Designing a minibinder for a bacterial fibronectin type-III domain

A phenylalanine sits amid the strands of this site, where a strand and a helix of the starting 67-residue minibinder both reach it. It belongs to the target, a bacterial fibronectin type-III domain-containing protein. All structures and binding outcomes here are computed, not measured.

Target sequence: MRVRVEDKCLAEVEIYGNGDTLGRYVKSEIVDTFSLAEGVWTIEIKAWDRGGNHTVEEINLKVEKLPAPLLISPANGDTFESIFNNVNVKFCWRGVEGAVGYEIQIDNTPDFSTPMVDTFIYSNSFIFQFPSKYRIYSWRVRGKDITGRWGKWSSVWGFVTTTIPSGYSTGTMKIRGDAYEN

Starting binder: DFLDIAEVILRNGPHQTTVEGLPGKARLIRRNKADPDAEPEVREVPVNTEEEFMAVLREAFEELEAL

Computed backbone of the complex, before any changes:
Amino acid sequence: MRVRVEDKCLAEVEIYGNGDTLGRYVKSEIVDTFSLAEGVWTIEIKAWDRGGNHTVEEINLKVEKLPAPLLISPANGDTFESIFNNVNVKFCWRGVEGAVGYEIQIDNTPDFSTPMVDTFIYSNSFIFQFPSKYRIYSWRVRGKDITGRWGKWSSVWGFVTTTIPSGYSTGTMKIRGDAYEN
Amino acid sequence: DFLDIAEVILRNGPHQTTVEGLPGKARLIRRNKADPDAEPEVREVPVNTEEEFMAVLREAFEELEAL
Repeated sequence: MRVRVEDKCLAEVEIYGNGDTLGRYVKSEIVDTFSLAEGVWTIEIKAWDRGGNHTVEEINLKVEKLPAPLLISPANGDTFESIFNNVNVKFCWRGVEGAVGYEIQIDNTPDFSTPMVDTFIYSNSFIFQFPSKYRIYSWRVRGKDITGRWGKWSSVWGFVTTTIPSGYSTGTMKIRGDAYEN
Repeated sequence: DFLDIAEVILRNGPHQTTVEGLPGKARLIRRNKADPDAEPEVREVPVNTEEEFMAVLREAFEELEAL
């Protein structure tokens, strides 16, 4: 929340949020920025002039985190196979209005306490090459807003990487998700 | 495309590699968080395409996995 007050006769400004003092100023011109916790707020702005006259402005607002991104691919349970040493996986999610970027985490467990891959990216897709070994991974994404606040985490989706035995060359390689179309 | 990435952090236990995409190169910063007093190992590799950047990431991931 950003507040601007200008008046050459201004003596004092007090700003309250839900009854608590957010700021007190004794300047003729105030521009300040407030980081509010998630929730419902009643903001009161009280301004006095040098003659002791005052005005009160009230603002009601709801501060919300960015919503959880909707994941697109790899779909939960998707399998990626290759006869080569590596398999490409493209992670895609629906953009979140108000996000300036996203954090994607990839781990071998769904708790993400120490994610194996942790990336901040400005777009809504990310490509990573995994070894063509049998592995089960989990992934999740969240947006970041212009104030630097993290949004809600997406659902946790899982995917599998694996290899195709080299004796089964049929001229077909199975690729899941949208890793090769973009 | 890889220019949309601010950084990639790769981990295996206390071992960490941070990969930064820079103009014409990738910078890799290798740390062992179990030894916080050790100086991080820094190296740079030339990178001109998204495919080359992905290969740098894959190699760093495999290096950590071997630890």

That phenylalanine is target F128, touched by binder L10, L57 and F61. Alongside it, the binder's first strand pairs with the backbone of target M116, D118 and F120. Every mutation is in the binder, and each variant is compared with its parent, the best design so far.

How should D4F, F61L and E65A together rank against the parent? Far below it in predicted binding, with no reliable pose. In the parent, loop residue D4 touches target I121 and Y122, while on the helix F61 covers target M116, V117, F128 and P131, and E65 forms a salt bridge with target R135. The blame cannot be divided from this variant alone.

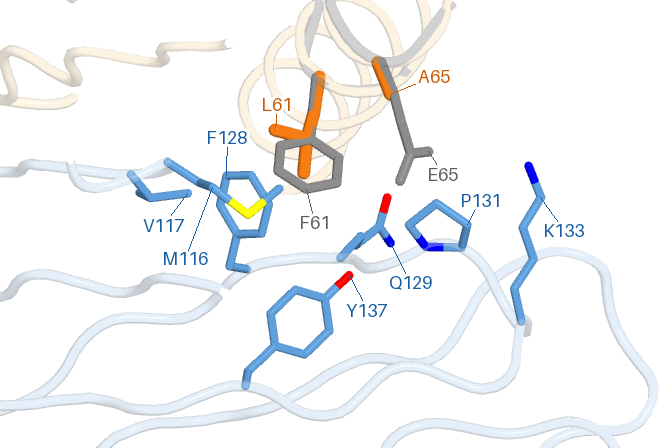
F61L and E65A laid onto the parent's pose near target M116, F128 and P131, with old side chains gray, new ones orange and target residues blue. Here and below, any dashes link polar atoms that lie close in one sampled model; a bond that most other predictions lack is treated as absent in the text.

Is binding better after I9K, M54W and R58E, or not? It is predicted to be much worse, and no dependable complex emerges. Binder I9 normally pairs with the backbone of target D118, helix residue M54 rests on target I127 and Q129, and binder R58 hydrogen-bonds to target N86 and Q129. Added bulk or altered charge could be responsible.

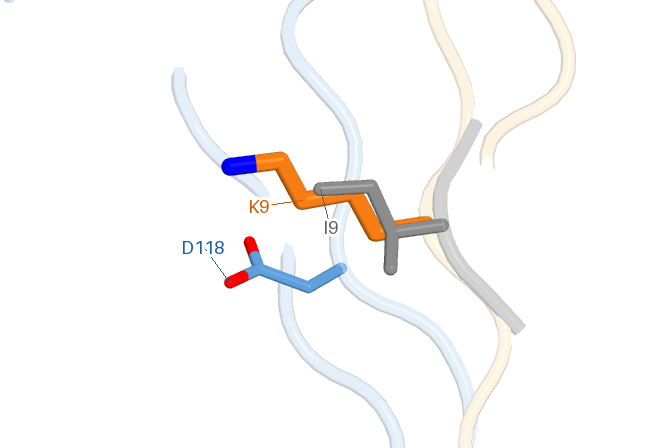
I9K beside target D118.

What is the expected outcome of I5T, R11K and E65N? Greatly diminished binding, with the binder's placement uncertain. Threonine offers less hydrophobic surface to target I121 and F126, lysine may not reproduce arginine's bonds to target P115 and D118, and neutral asparagine cannot form a salt bridge with target R135. Any of these might contribute.

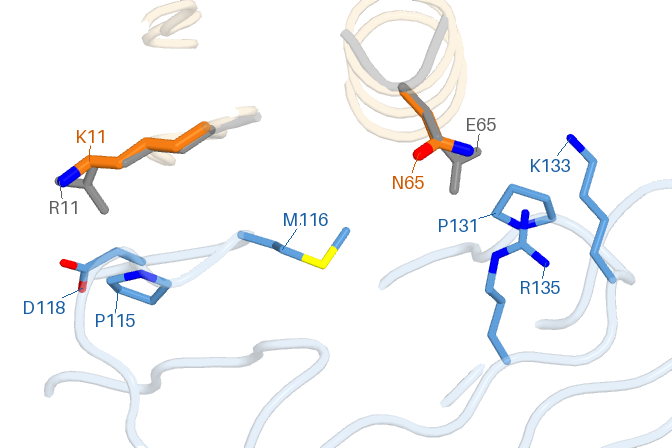
R11K and E65N on the parent's pose, near target P115, D118 and R135.

What is the verdict on D4V alone? Strongly detrimental in the prediction. The parent's aspartate lies against target I121 and shares a backbone hydrogen bond with target Y122, whereas valine yields no trustworthy pose. Its branched side chain may disfavor the loop shape that presents this bond.

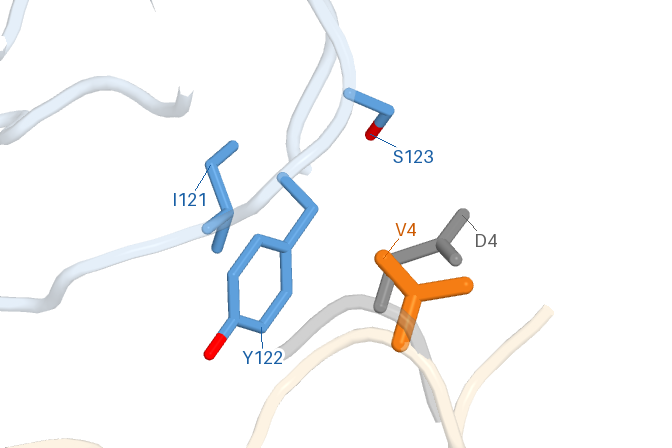
D4V near target I121, Y122 and S123.

Is D4L bad news for binding? Yes, predicted binding falls sharply, and the pose is unresolved. Leucine branches farther from the backbone than valine, so valine's particular shape is unlikely to be the whole problem beside target I121.

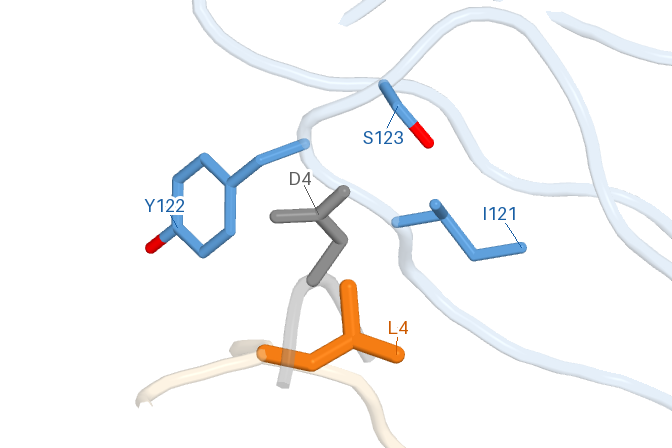
D4L beside target I121, Y122 and S123.

How does D4Y alter recognition of the target? Modelled recognition becomes much worse. An aromatic ring might seem a good partner for target I121 or Y122, but no convincing arrangement replaces the aspartate's contacts.

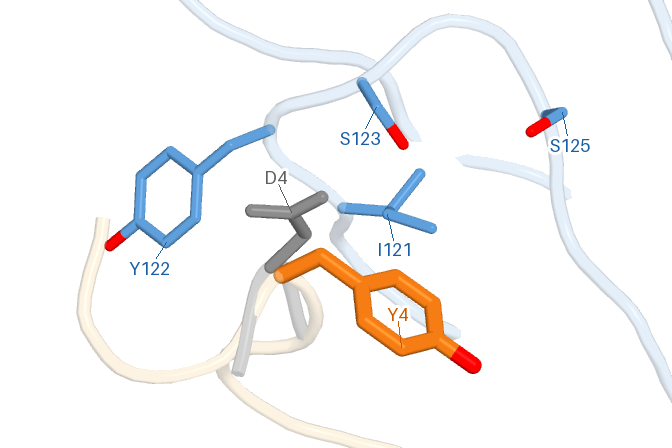
D4Y with target I121, Y122, S123 and S125.

Where does D4M rank against the parent? Far lower in computed binding, again without a reliable pose. Even a flexible hydrophobic chain cannot stand in for aspartate next to target I121 and Y122, which suggests that this loop depends on aspartate's small size, polarity or charge.

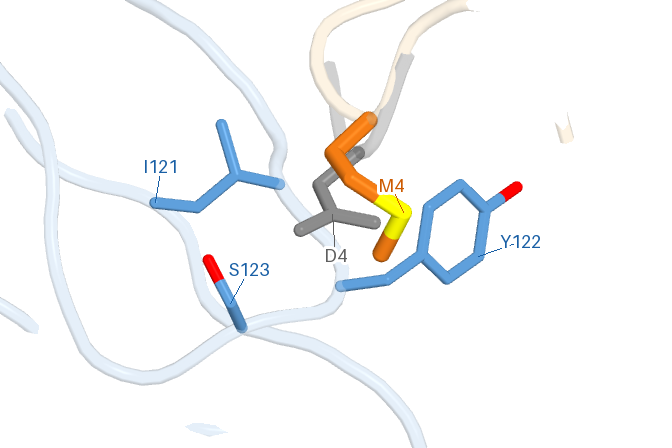
D4M next to target I121, Y122 and S123.

Do I5N, L57M and F61V make binding better? No, it is predicted to be far worse, with no clear docking position. Binder I5 had covered target I121 and F126, and binder L57 and F61 both met target F128. Hydrophobic packing probably suffers in loop and helix at once, though the effects cannot be separated.

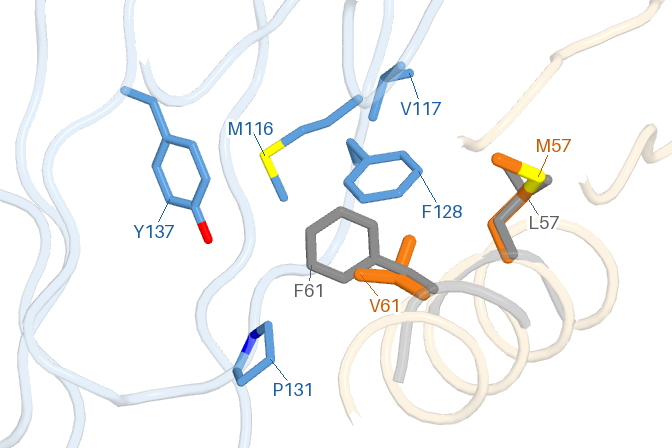
F61V and L57M on the parent's pose, near target M116, V117 and F128.

What should be expected of R58A? Improved binding, by prediction, so this variant becomes the parent. The helix arginine hydrogen-bonded to target N86 and Q129. Alanine only rests against target Q129, and binder M54 loses its contact with that residue. Lost contacts do not explain a gain, but perhaps holding a long, charged chain there costs more than its bonds return.

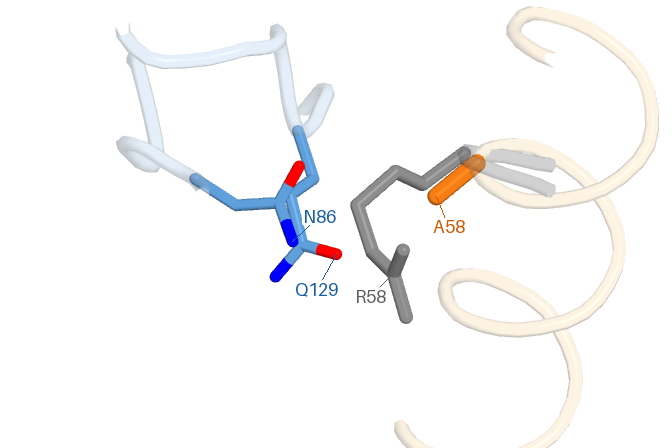
R58A beside target N86 and Q129.

And the verdict on A6V, E7L and I9N? Heavily detrimental to predicted binding. These strand positions keep their backbone bonds to target F120 and D118, and binder L7 adds a bond to target T119. Binder R11, however, loses its contacts with target P115 and its salt bridge to target D118. The strand's end may shift, but no single mutation can be blamed.

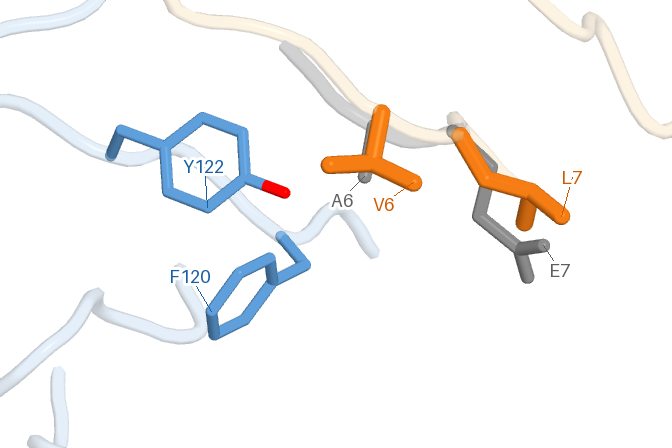
A6V and E7L near target F120 and Y122.

Does E65K spell bad news for the binder? Yes, modelled binding is far poorer. The salt bridge to target R135 disappears, and lysine finds no lasting partner. Binder F61 also loses touch with target V117, F130 and P131, so repulsion between the two positive side chains may displace this end of the helix.

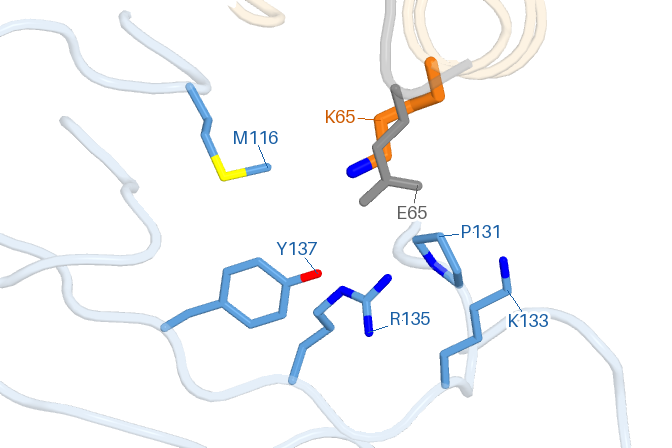
E65K with target P131, K133 and R135.

What do L57I, F61M and E62D do to recognition? They worsen it greatly in the prediction. Binder I57 still reaches target F128, but binder M61 keeps only target M116 and F128, and the shorter D62 lets go of target P131. Binder M54 also leaves target I127. A new bond from binder D4 to target S123 apparently cannot offset the thinner helix packing.

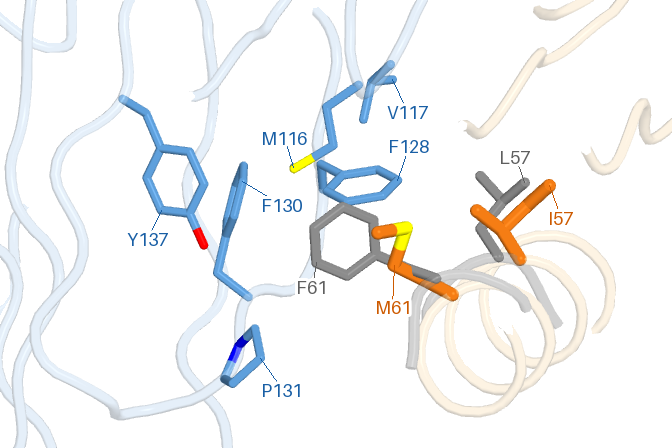
F61M and L57I near target M116, F128, F130 and P131.

How does F61E rank beside the parent? Far beneath it in expected binding, with no credible pose. The ring had lain across target M116, V117, F128, F130 and P131. Glutamate brings a charge to that nonpolar patch, where shedding its surrounding water is probably costly.

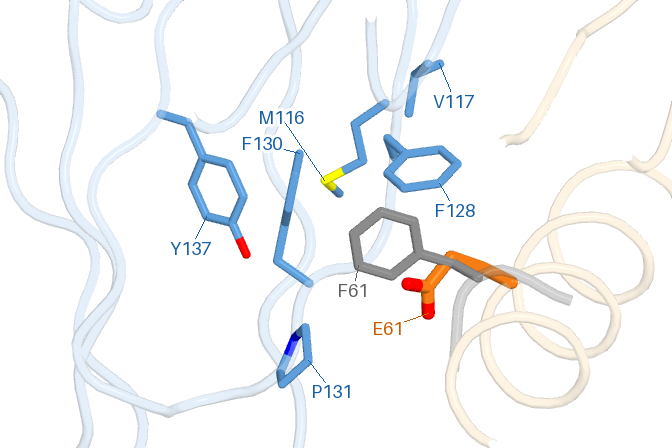
F61E among target M116, V117, F128, F130 and P131.

Is binding any better with F61L alone? No, it is computed to be much worse. Leucine is hydrophobic, yet of the ring's partners it retains only target F128. Taken with the glutamate result, this suggests that the patch needs a broad aromatic face as well as nonpolar character.

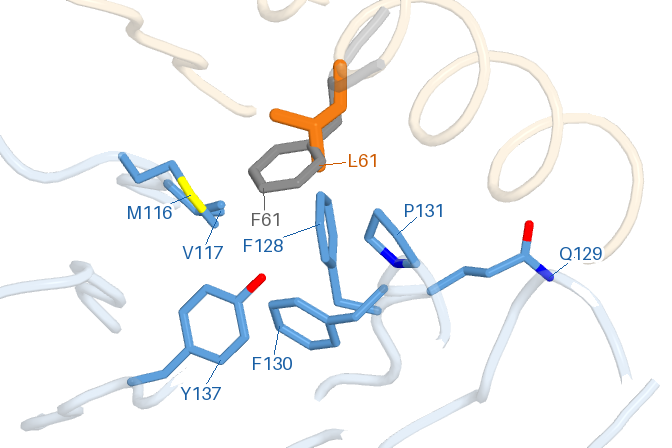
F61L with target M116, V117, F128, F130 and P131.

What outcome is expected from I5V, E7R and M54Y? Better predicted binding, and all three carry forward. Binder V5 still touches target I121 and F126, binder R7 keeps the backbone bond to target F120, and tyrosine meets target F126 where methionine met target I127. Meanwhile, binder R11 loses its salt bridge to target D118, and binder F61 parts from target V117 and F130. Aromatic packing may outweigh these losses, but the credit belongs to the set.

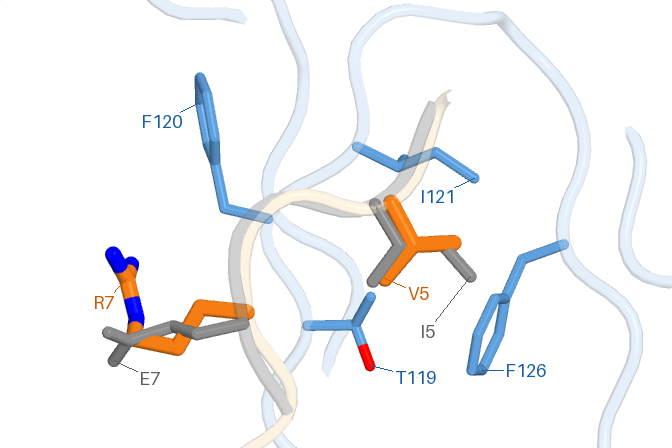
I5V and E7R near target F120, I121 and F126.

What is the verdict on F2R? Beneficial in the prediction, making this the new parent. Phenylalanine at this loop position had no stable target contact, whereas arginine lies against target Y122, plausibly because its flat, positive end suits an aromatic ring. Binder D4 also gains a hydrogen bond to the backbone of target S123, and binder Y54 reaches target I127.

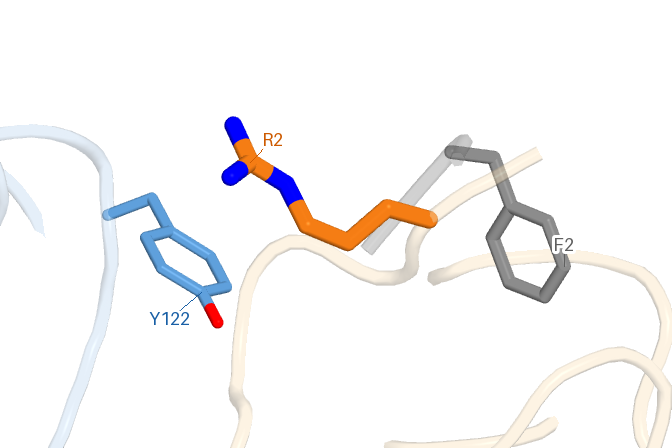
F2R beside target Y122, with the old binder laid onto the new pose.

Are D4I, V5L and L10Y bad news together? Yes, predicted binding drops steeply and no pose is dependable. Isoleucine cannot offer aspartate's side-chain hydrogen bonding near target S123, leucine adds bulk by target I121 and F126, and tyrosine may crowd target V117 and F128. The result fits the earlier replacements of binder D4, though it does not isolate that position.

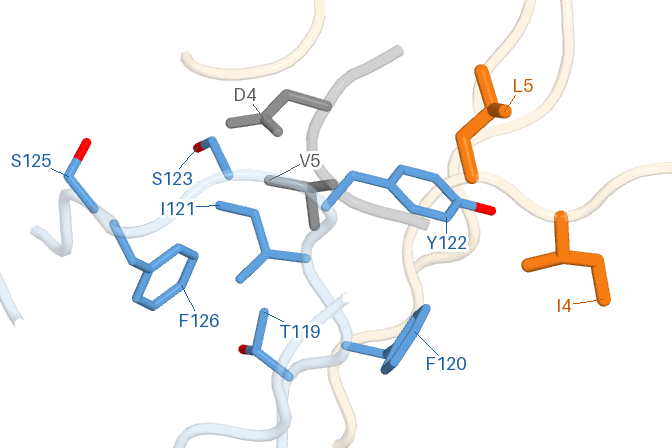
V5L and D4I on the parent's pose, near target I121, Y122, S123 and F126.

The best design overall carries F2R, I5V, E7R, M54Y and R58A. Its predicted binding is far better than that of the starting binder, and its interface is modelled with confidence.

Final binder: DRLDVARVILRNGPHQTTVEGLPGKARLIRRNKADPDAEPEVREVPVNTEEEFYAVLAEAFEELEAL

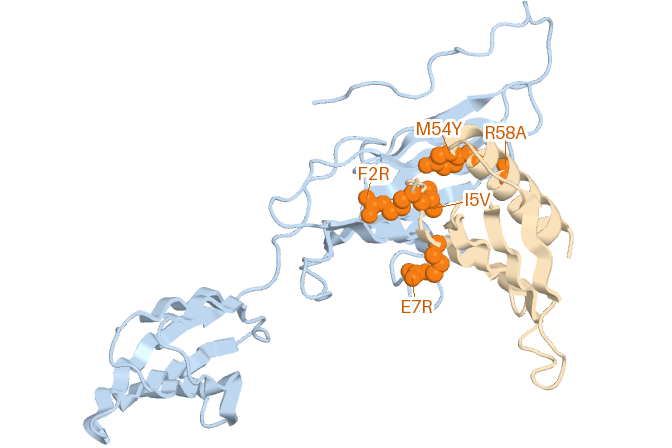
The final complex, with the target pale blue, the binder pale orange and side chains that differ from the start as orange spheres.

What, then, does this target want? The predictions favor a binder strand whose positions 6, 7, 9 and 11 pair with the backbone of target F120, D118 and M116, while hydrophobic V8 and L10 face target T119, F126, V117 and F128. In the preceding loop, they favor arginine at 2 against target Y122, aspartate at 4 beside target S123, and a compact hydrophobic residue at 5.

On the helix, they favor phenylalanine at 61 over target M116 and F128, glutamate at 65 opposite target R135, and a small alanine at 58. Binder Y54 and L57 complete the packing around target F126, though neither is tested alone. The changes to avoid, by these predictions, are hydrophobic replacements at binder position 4, smaller or charged residues at 61, and a positive charge at 65.